# Substitutions in a nanobody against a Bacillota phosphoesterase

Target, a phosphoesterase from Bacillota: MRLGVISDTHGVLRDEVIKNLEGCDYIIHAGDVGGEEIIKRLDKIARTFVVRGNNDGDSWGIKLPYYKEIEMDETLIYVVHKKDDIPSELREVDLVIYGHSHKYSEERIDNIIYLNPGSCGRKRFSLPLTMAIVDINIDRIDIRKIDIEG

Starting nanobody: QVQLQESGGGLVQPGGSLRLSCAASGFTDDDYDDYWVRQAPEKGLEWVSTINGDGDTSYYKDSVKGRFTVSRDNAKNTLYLQMNSLKPEDAAQYYCARIVQIDSGNSYKIYRGQGTQVTVSS

The starting binder laid its CDR3 loop along a target strand, with backbone hydrogen bonds running from binder N106, Y108 and I110 to target E69 and E71. Beside this acidic strand, target Y26, F49, I70 and M72 formed a largely hydrophobic patch, covered by binder I99, Y108 and I110. Binder Y35 met target R47, and framework residue L45 rested on target D25.

All structures and outcomes here are a model's predictions, and none was verified by measurement. Numbering is sequential along each chain and follows no antibody scheme. Each trial altered the incumbent, the best binder design up to that point.

## Trial 1: S to R at position 107

Against the target, the variant with S to R at position 107 was predicted to perform better than the incumbent, and replaced it. Serine had hydrogen-bonded to target E69. Arginine lay against that residue and formed a salt bridge with target E71, suggesting that a long, positive side chain suited the acidic strand.

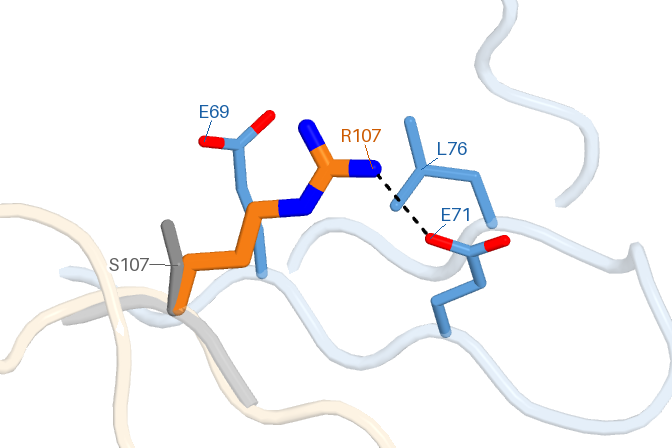
S to R at position 107, with the old side chain gray, the new one orange, and target E69, E71 and L76 blue. In every panel, a dashed line is a polar contact in that particular model; the description keeps to bonds found in a majority of the models.

## Trial 2: I to E at position 110

With I to E at position 110, predicted binding was far worse, and the incumbent stayed. Isoleucine had nestled against target Y26, F49, I70 and M72, whereas the variant could not be placed reliably. Burying a negative charge in that patch, beside target E71, was probably costly.

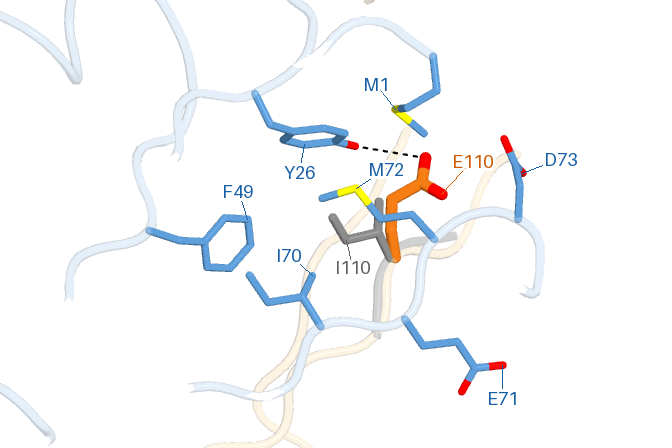
I to E at position 110, with target M1, Y26, F49, I70, E71, M72 and D73.

## Trial 3: S to T at position 58, N to Y at position 106

Modelled engagement intensified with S to T at position 58 and N to Y at position 106, and both were kept. Position 58 had no lasting contact before or after. Tyrosine gave up asparagine's hydrogen bond to target Y67, but extended the packing from Y67 to P65 and retained the backbone bond to target E69. The broader ring plausibly helped, although it was not tested alone.

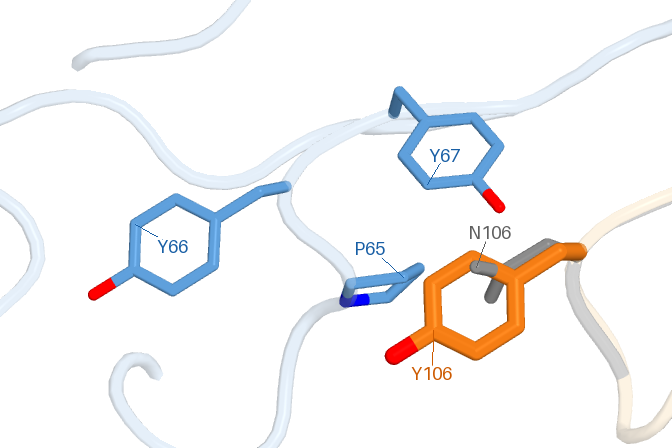
N to Y at position 106, with target P65, Y66 and Y67.

## Trial 4: I to L at position 102, I to P at position 110

The variant with I to L at position 102 and I to P at position 110 was predicted to outperform the incumbent, and succeeded it. Neither residue at 102 held a contact. Proline stayed against target Y26 and M72 but lost F49, I70 and the backbone bond to E71, consistent with its lack of an amide hydrogen. Binder Y35 switched its hydrogen bond from target R47 to Y26, while binder I99 left Y26. These contacts did not readily explain the gain.

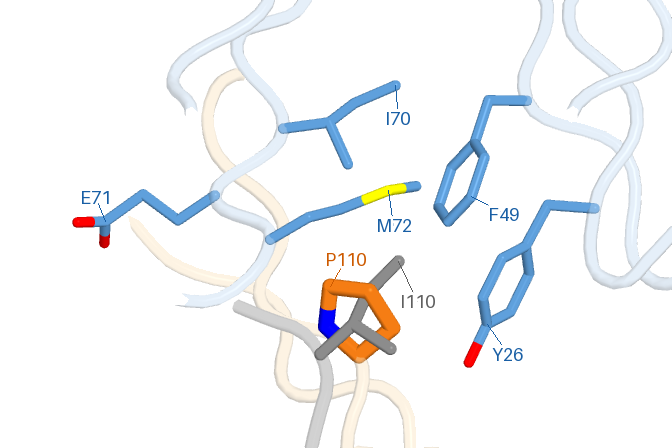
I to P at position 110, with target Y26, F49, I70, E71 and M72.

## Trial 5: Y to L at position 106, K to R at position 109

Y to L at position 106 with K to R at position 109 gave worse predicted binding, so neither was kept. Leucine still met target P65 but no longer Y67, while arginine reproduced lysine's salt bridge to target E71. The lost aromatic packing may have outweighed new contacts from binder I99 to target Y26 and from binder Y108 to target K68.

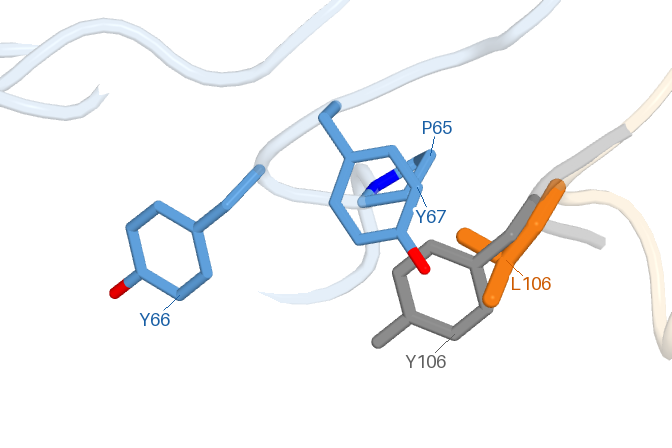
Y to L at position 106, with target P65, Y66 and Y67.

## Trial 6: Y to I at position 35, P to V at position 110

Computed engagement waned sharply with Y to I at position 35 and P to V at position 110, and both were dropped. Valine restored contact with target F49 and the backbone bond to E71. Isoleucine, however, lost tyrosine's hydrogen bond to target Y26 and only grazed R47, and binder R107 lost its salt bridge to target E71. Restoring a backbone bond was thus no guarantee of improvement.

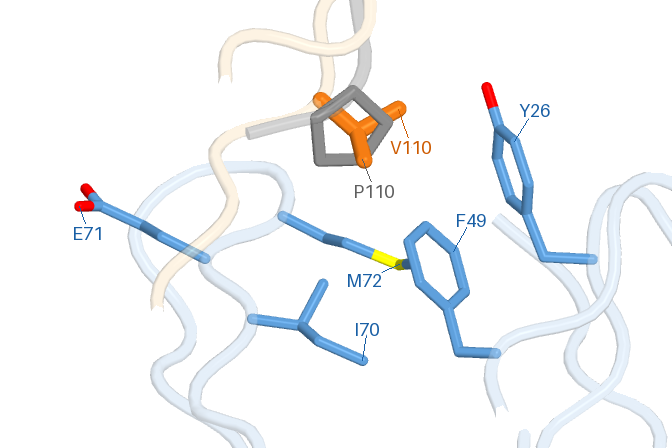
P to V at position 110, with target Y26, F49, I70, E71 and M72.

## Trial 7: Y to N at position 106, R to Y at position 107

With Y to N at position 106 and R to Y at position 107, the variant was predicted to perform far worse than the incumbent, which stayed. No dependable pose emerged. The pair removed the ring lying on target P65 and Y67 and the charge pairing with target E69 and E71, and either loss could have mattered.

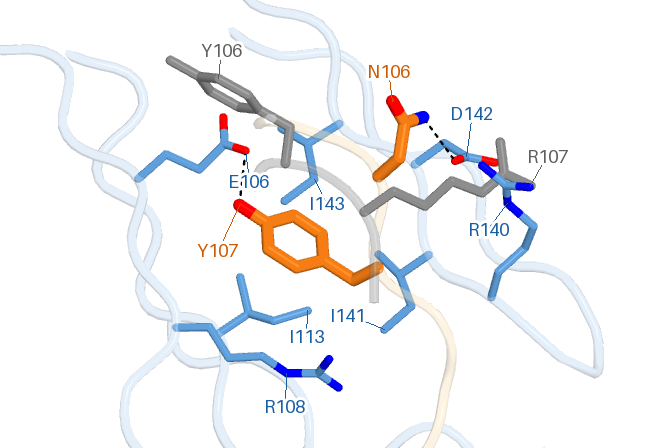
Y to N at position 106 and R to Y at position 107, with the old binder overlaid on the new pose beside target E106, R108, I113, R140, I141, D142 and I143.

## Trial 8: Y to P at position 35, Y to R at position 111

The variant with Y to P at position 35 and Y to R at position 111 was expected to bind far worse and was discarded. Its placement was uncertain. Binder Y35 had engaged target Y26 and R47, whereas binder Y111 had merely brushed Y26. Proline may also have strained the nanobody's fold, but the two effects were not separated.

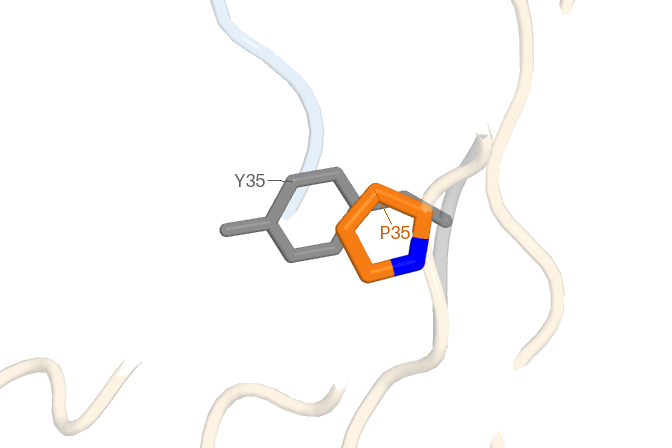
Y to P at position 35, with the old binder overlaid on the new pose.

## Trial 9: I to L at position 99, P to R at position 110

Predicted engagement fell steeply with I to L at position 99 and P to R at position 110, leaving the incumbent in place. Leucine preserved the packing against target R47 and F49. Arginine added a hydrogen bond to target Y26, a backbone bond to E71 and a salt bridge to D73. The pose shifted, bringing further salt bridges but separating binder L45 and W47 from target D25 and K44, and breaking the bridge from binder R107 to target E71. The new polar contacts apparently did not compensate.

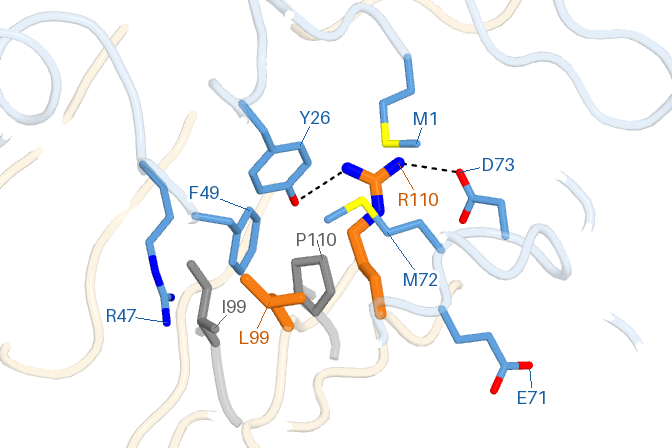
I to L at position 99 and P to R at position 110, with target M1, Y26, R47, F49, E71, M72 and D73.

## Trial 10: Y to N at position 106, P to R at position 110

Y to N at position 106 with P to R at position 110 performed far worse than the incumbent in the model and was rejected. The binder found no convincing position. It had lost the ring against target P65 and Y67, and a bulky charge probably fitted poorly where proline had met target Y26 and M72.

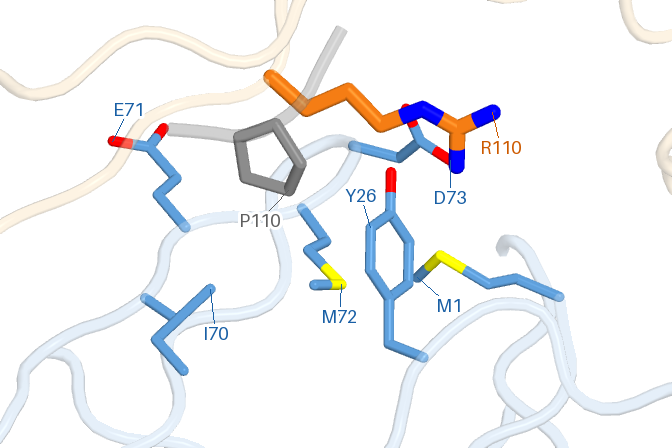
P to R at position 110, with target M1, Y26, I70, E71, M72 and D73.

## Trial 11: D to N at position 31, N to R at position 52

The variant with D to N at position 31 and N to R at position 52 was predicted to bind better and became the incumbent. Neither position had held a contact, and 31 still made none. Arginine approached target R47, an ordinarily repulsive pairing, while binder I99 regained target Y26. The contacts left the improvement largely unexplained.

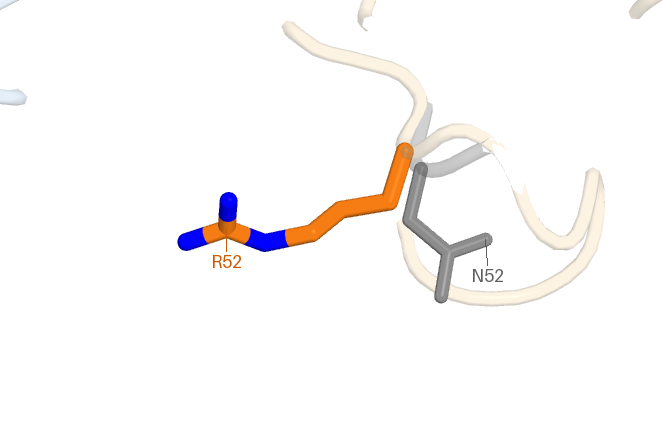
N to R at position 52 in close-up.

## Trial 12: R to Y at position 107, Y to F at position 108

Modelled engagement weakened greatly with R to Y at position 107 and Y to F at position 108, and neither was retained. No trustworthy pose remained. Arginine had formed salt bridges with target E69 and E71, and binder Y108 had lain against target F49 and K68. Since phenylalanine preserves the ring, the lost charge seemed the likelier cause, though it was not isolated.

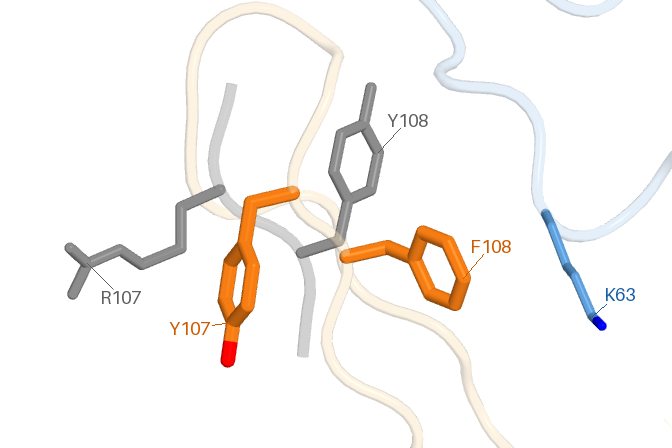
R to Y at position 107 and Y to F at position 108, with the old binder overlaid on the new pose beside target K63.

## Trial 13: R to K at position 107, Y to H at position 108

R to K at position 107 with Y to H at position 108 was predicted to perform far worse, and the incumbent stood. The binder sat differently, with lysine touching target E71 but forming no salt bridge. The backbone bonds of position 108 moved from target E69 and E71 to E71 and D73, suggesting that the strand pairing had slipped despite the conserved positive charge.

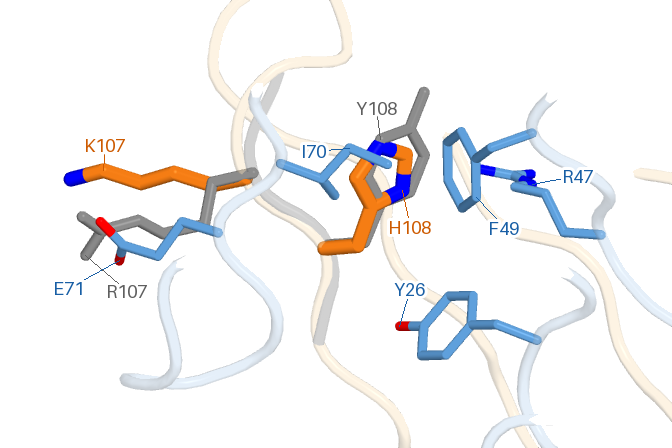
R to K at position 107 and Y to H at position 108, with the old binder overlaid on the new pose beside target Y26, R47, F49, I70 and E71.

## Trial 14: D to G at position 56, I to L at position 99

Predicted binding improved with D to G at position 56 and I to L at position 99, and both were carried forward. Position 56 had no stable contact in either form, and leucine kept target F49 while releasing Y26 and R47. The pose shifted: binder R52 formed a salt bridge with target D43, and binder W47 replaced L45 against target D25. The benefit may have come from this reseating.

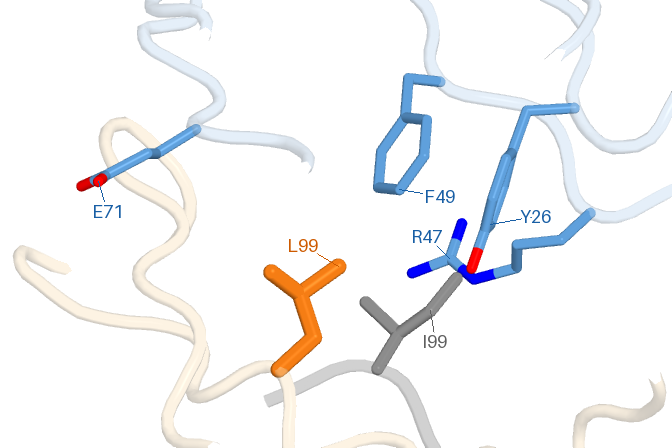
I to L at position 99, with target Y26, R47, F49 and E71.

## Trial 15: D to H at position 29, G to S at position 53

Computed engagement persisted about unchanged with D to H at position 29 and G to S at position 53, so the incumbent stayed. Neither position touched the target consistently, before or after. Binder R52 lost its bridge to target D43 and binder Y59 left target I45, suggesting that neither contact was essential.

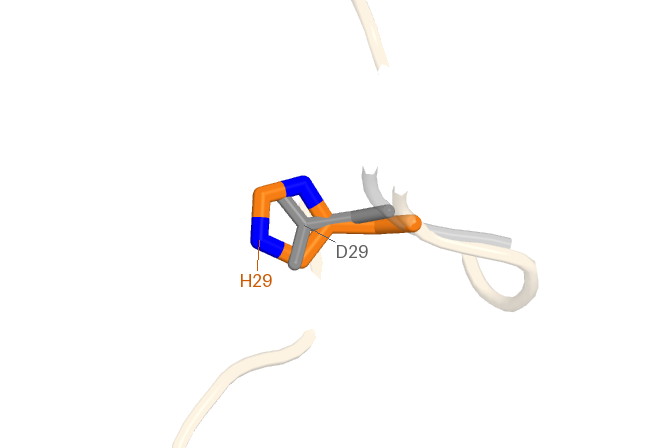
D to H at position 29 in close-up.

## Trial 16: R to S at position 52, Y to N at position 106

The variant with R to S at position 52 and Y to N at position 106 was predicted to underperform the incumbent and was set aside. Serine lost arginine's contacts with target D43 and R47. Asparagine hydrogen-bonded to the backbone of target Y67 but no longer reached P65. Either substitution could have contributed.

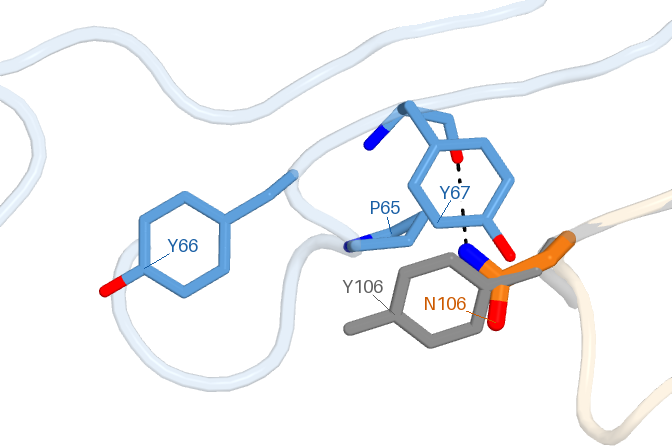
Y to N at position 106, with target P65, Y66 and Y67.

## Trial 17: D to H at position 29, Y to N at position 106

D to H at position 29 with Y to N at position 106 worsened expected binding, and neither was adopted. Asparagine again traded packing on target P65 for a hydrogen bond to the Y67 backbone. Binder H29 made no lasting contact and had been tolerated in trial 15, which pointed to the missing tyrosine ring.

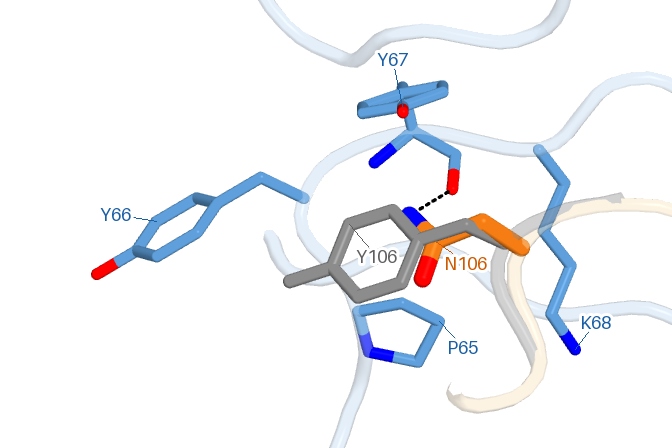
Y to N at position 106, with target P65, Y66, Y67 and K68.

## Trial 18: Y to E at position 108

Predicted engagement waned drastically with Y to E at position 108, and the incumbent remained. Tyrosine had rested on target F49, K68 and I70 while its backbone paired with E69 and E71. The variant could not be positioned with confidence, probably because glutamate removed that packing and brought negative charge to an acidic strand.

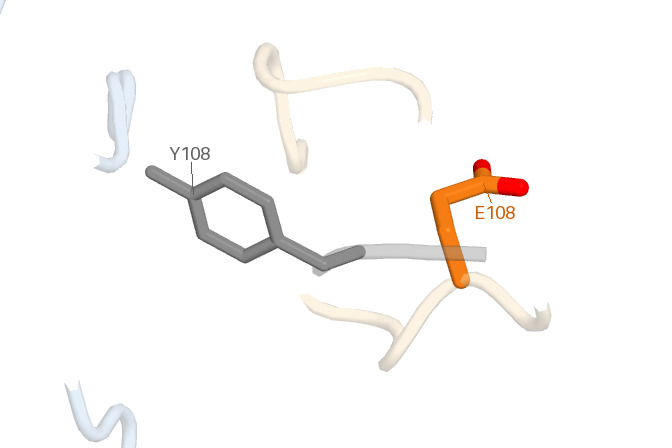
Y to E at position 108, with the old binder overlaid on the new pose.

## The final design

The best design came from trial 14 and was predicted to be far better than the start. It had acquired N31, R52, G56, T58, L99, L102, Y106, R107 and P110.

Final nanobody: QVQLQESGGGLVQPGGSLRLSCAASGFTDDNYDDYWVRQAPEKGLEWVSTIRGDGGTTYYKDSVKGRFTVSRDNAKNTLYLQMNSLKPEDAAQYYCARLVQLDSGYRYKPYRGQGTQVTVSS

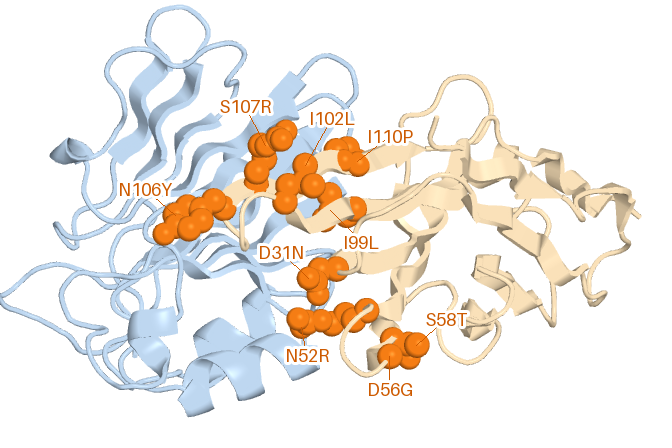
The final complex, with the target pale blue, the binder pale orange and side chains differing from the start as orange spheres.

## What this target wants from a binder

The predictions favored a CDR3 paired through its backbone with target E69 and E71. Along that loop, they favored tyrosine at 106 to cover target P65 and Y67, arginine at 107 beside the glutamates, and tyrosine at 108 against target F49, K68 and I70. Binder R107 was the only gain shown by a lone substitution, although in the final pose it lay against target E69 without its earlier salt bridges. Nonpolar side chains suited binder positions 99 and 110, which ended as leucine and proline.

Around this core, binder D33, R52 and K61 formed salt bridges with target R47, D43 and D25, respectively. Binder W47 added aromatic packing on target D25 and Y26, as did binder Y59 on target D43 and I45 to R47.

The predictions disfavored glutamate at binder position 108 or 110. On the less direct evidence of paired substitutions, they also disfavored arginine at 110, smaller side chains at 106, and replacing binder Y35 or R107. Extra hydrogen bonds and salt bridges were by themselves a poor guide to predicted binding.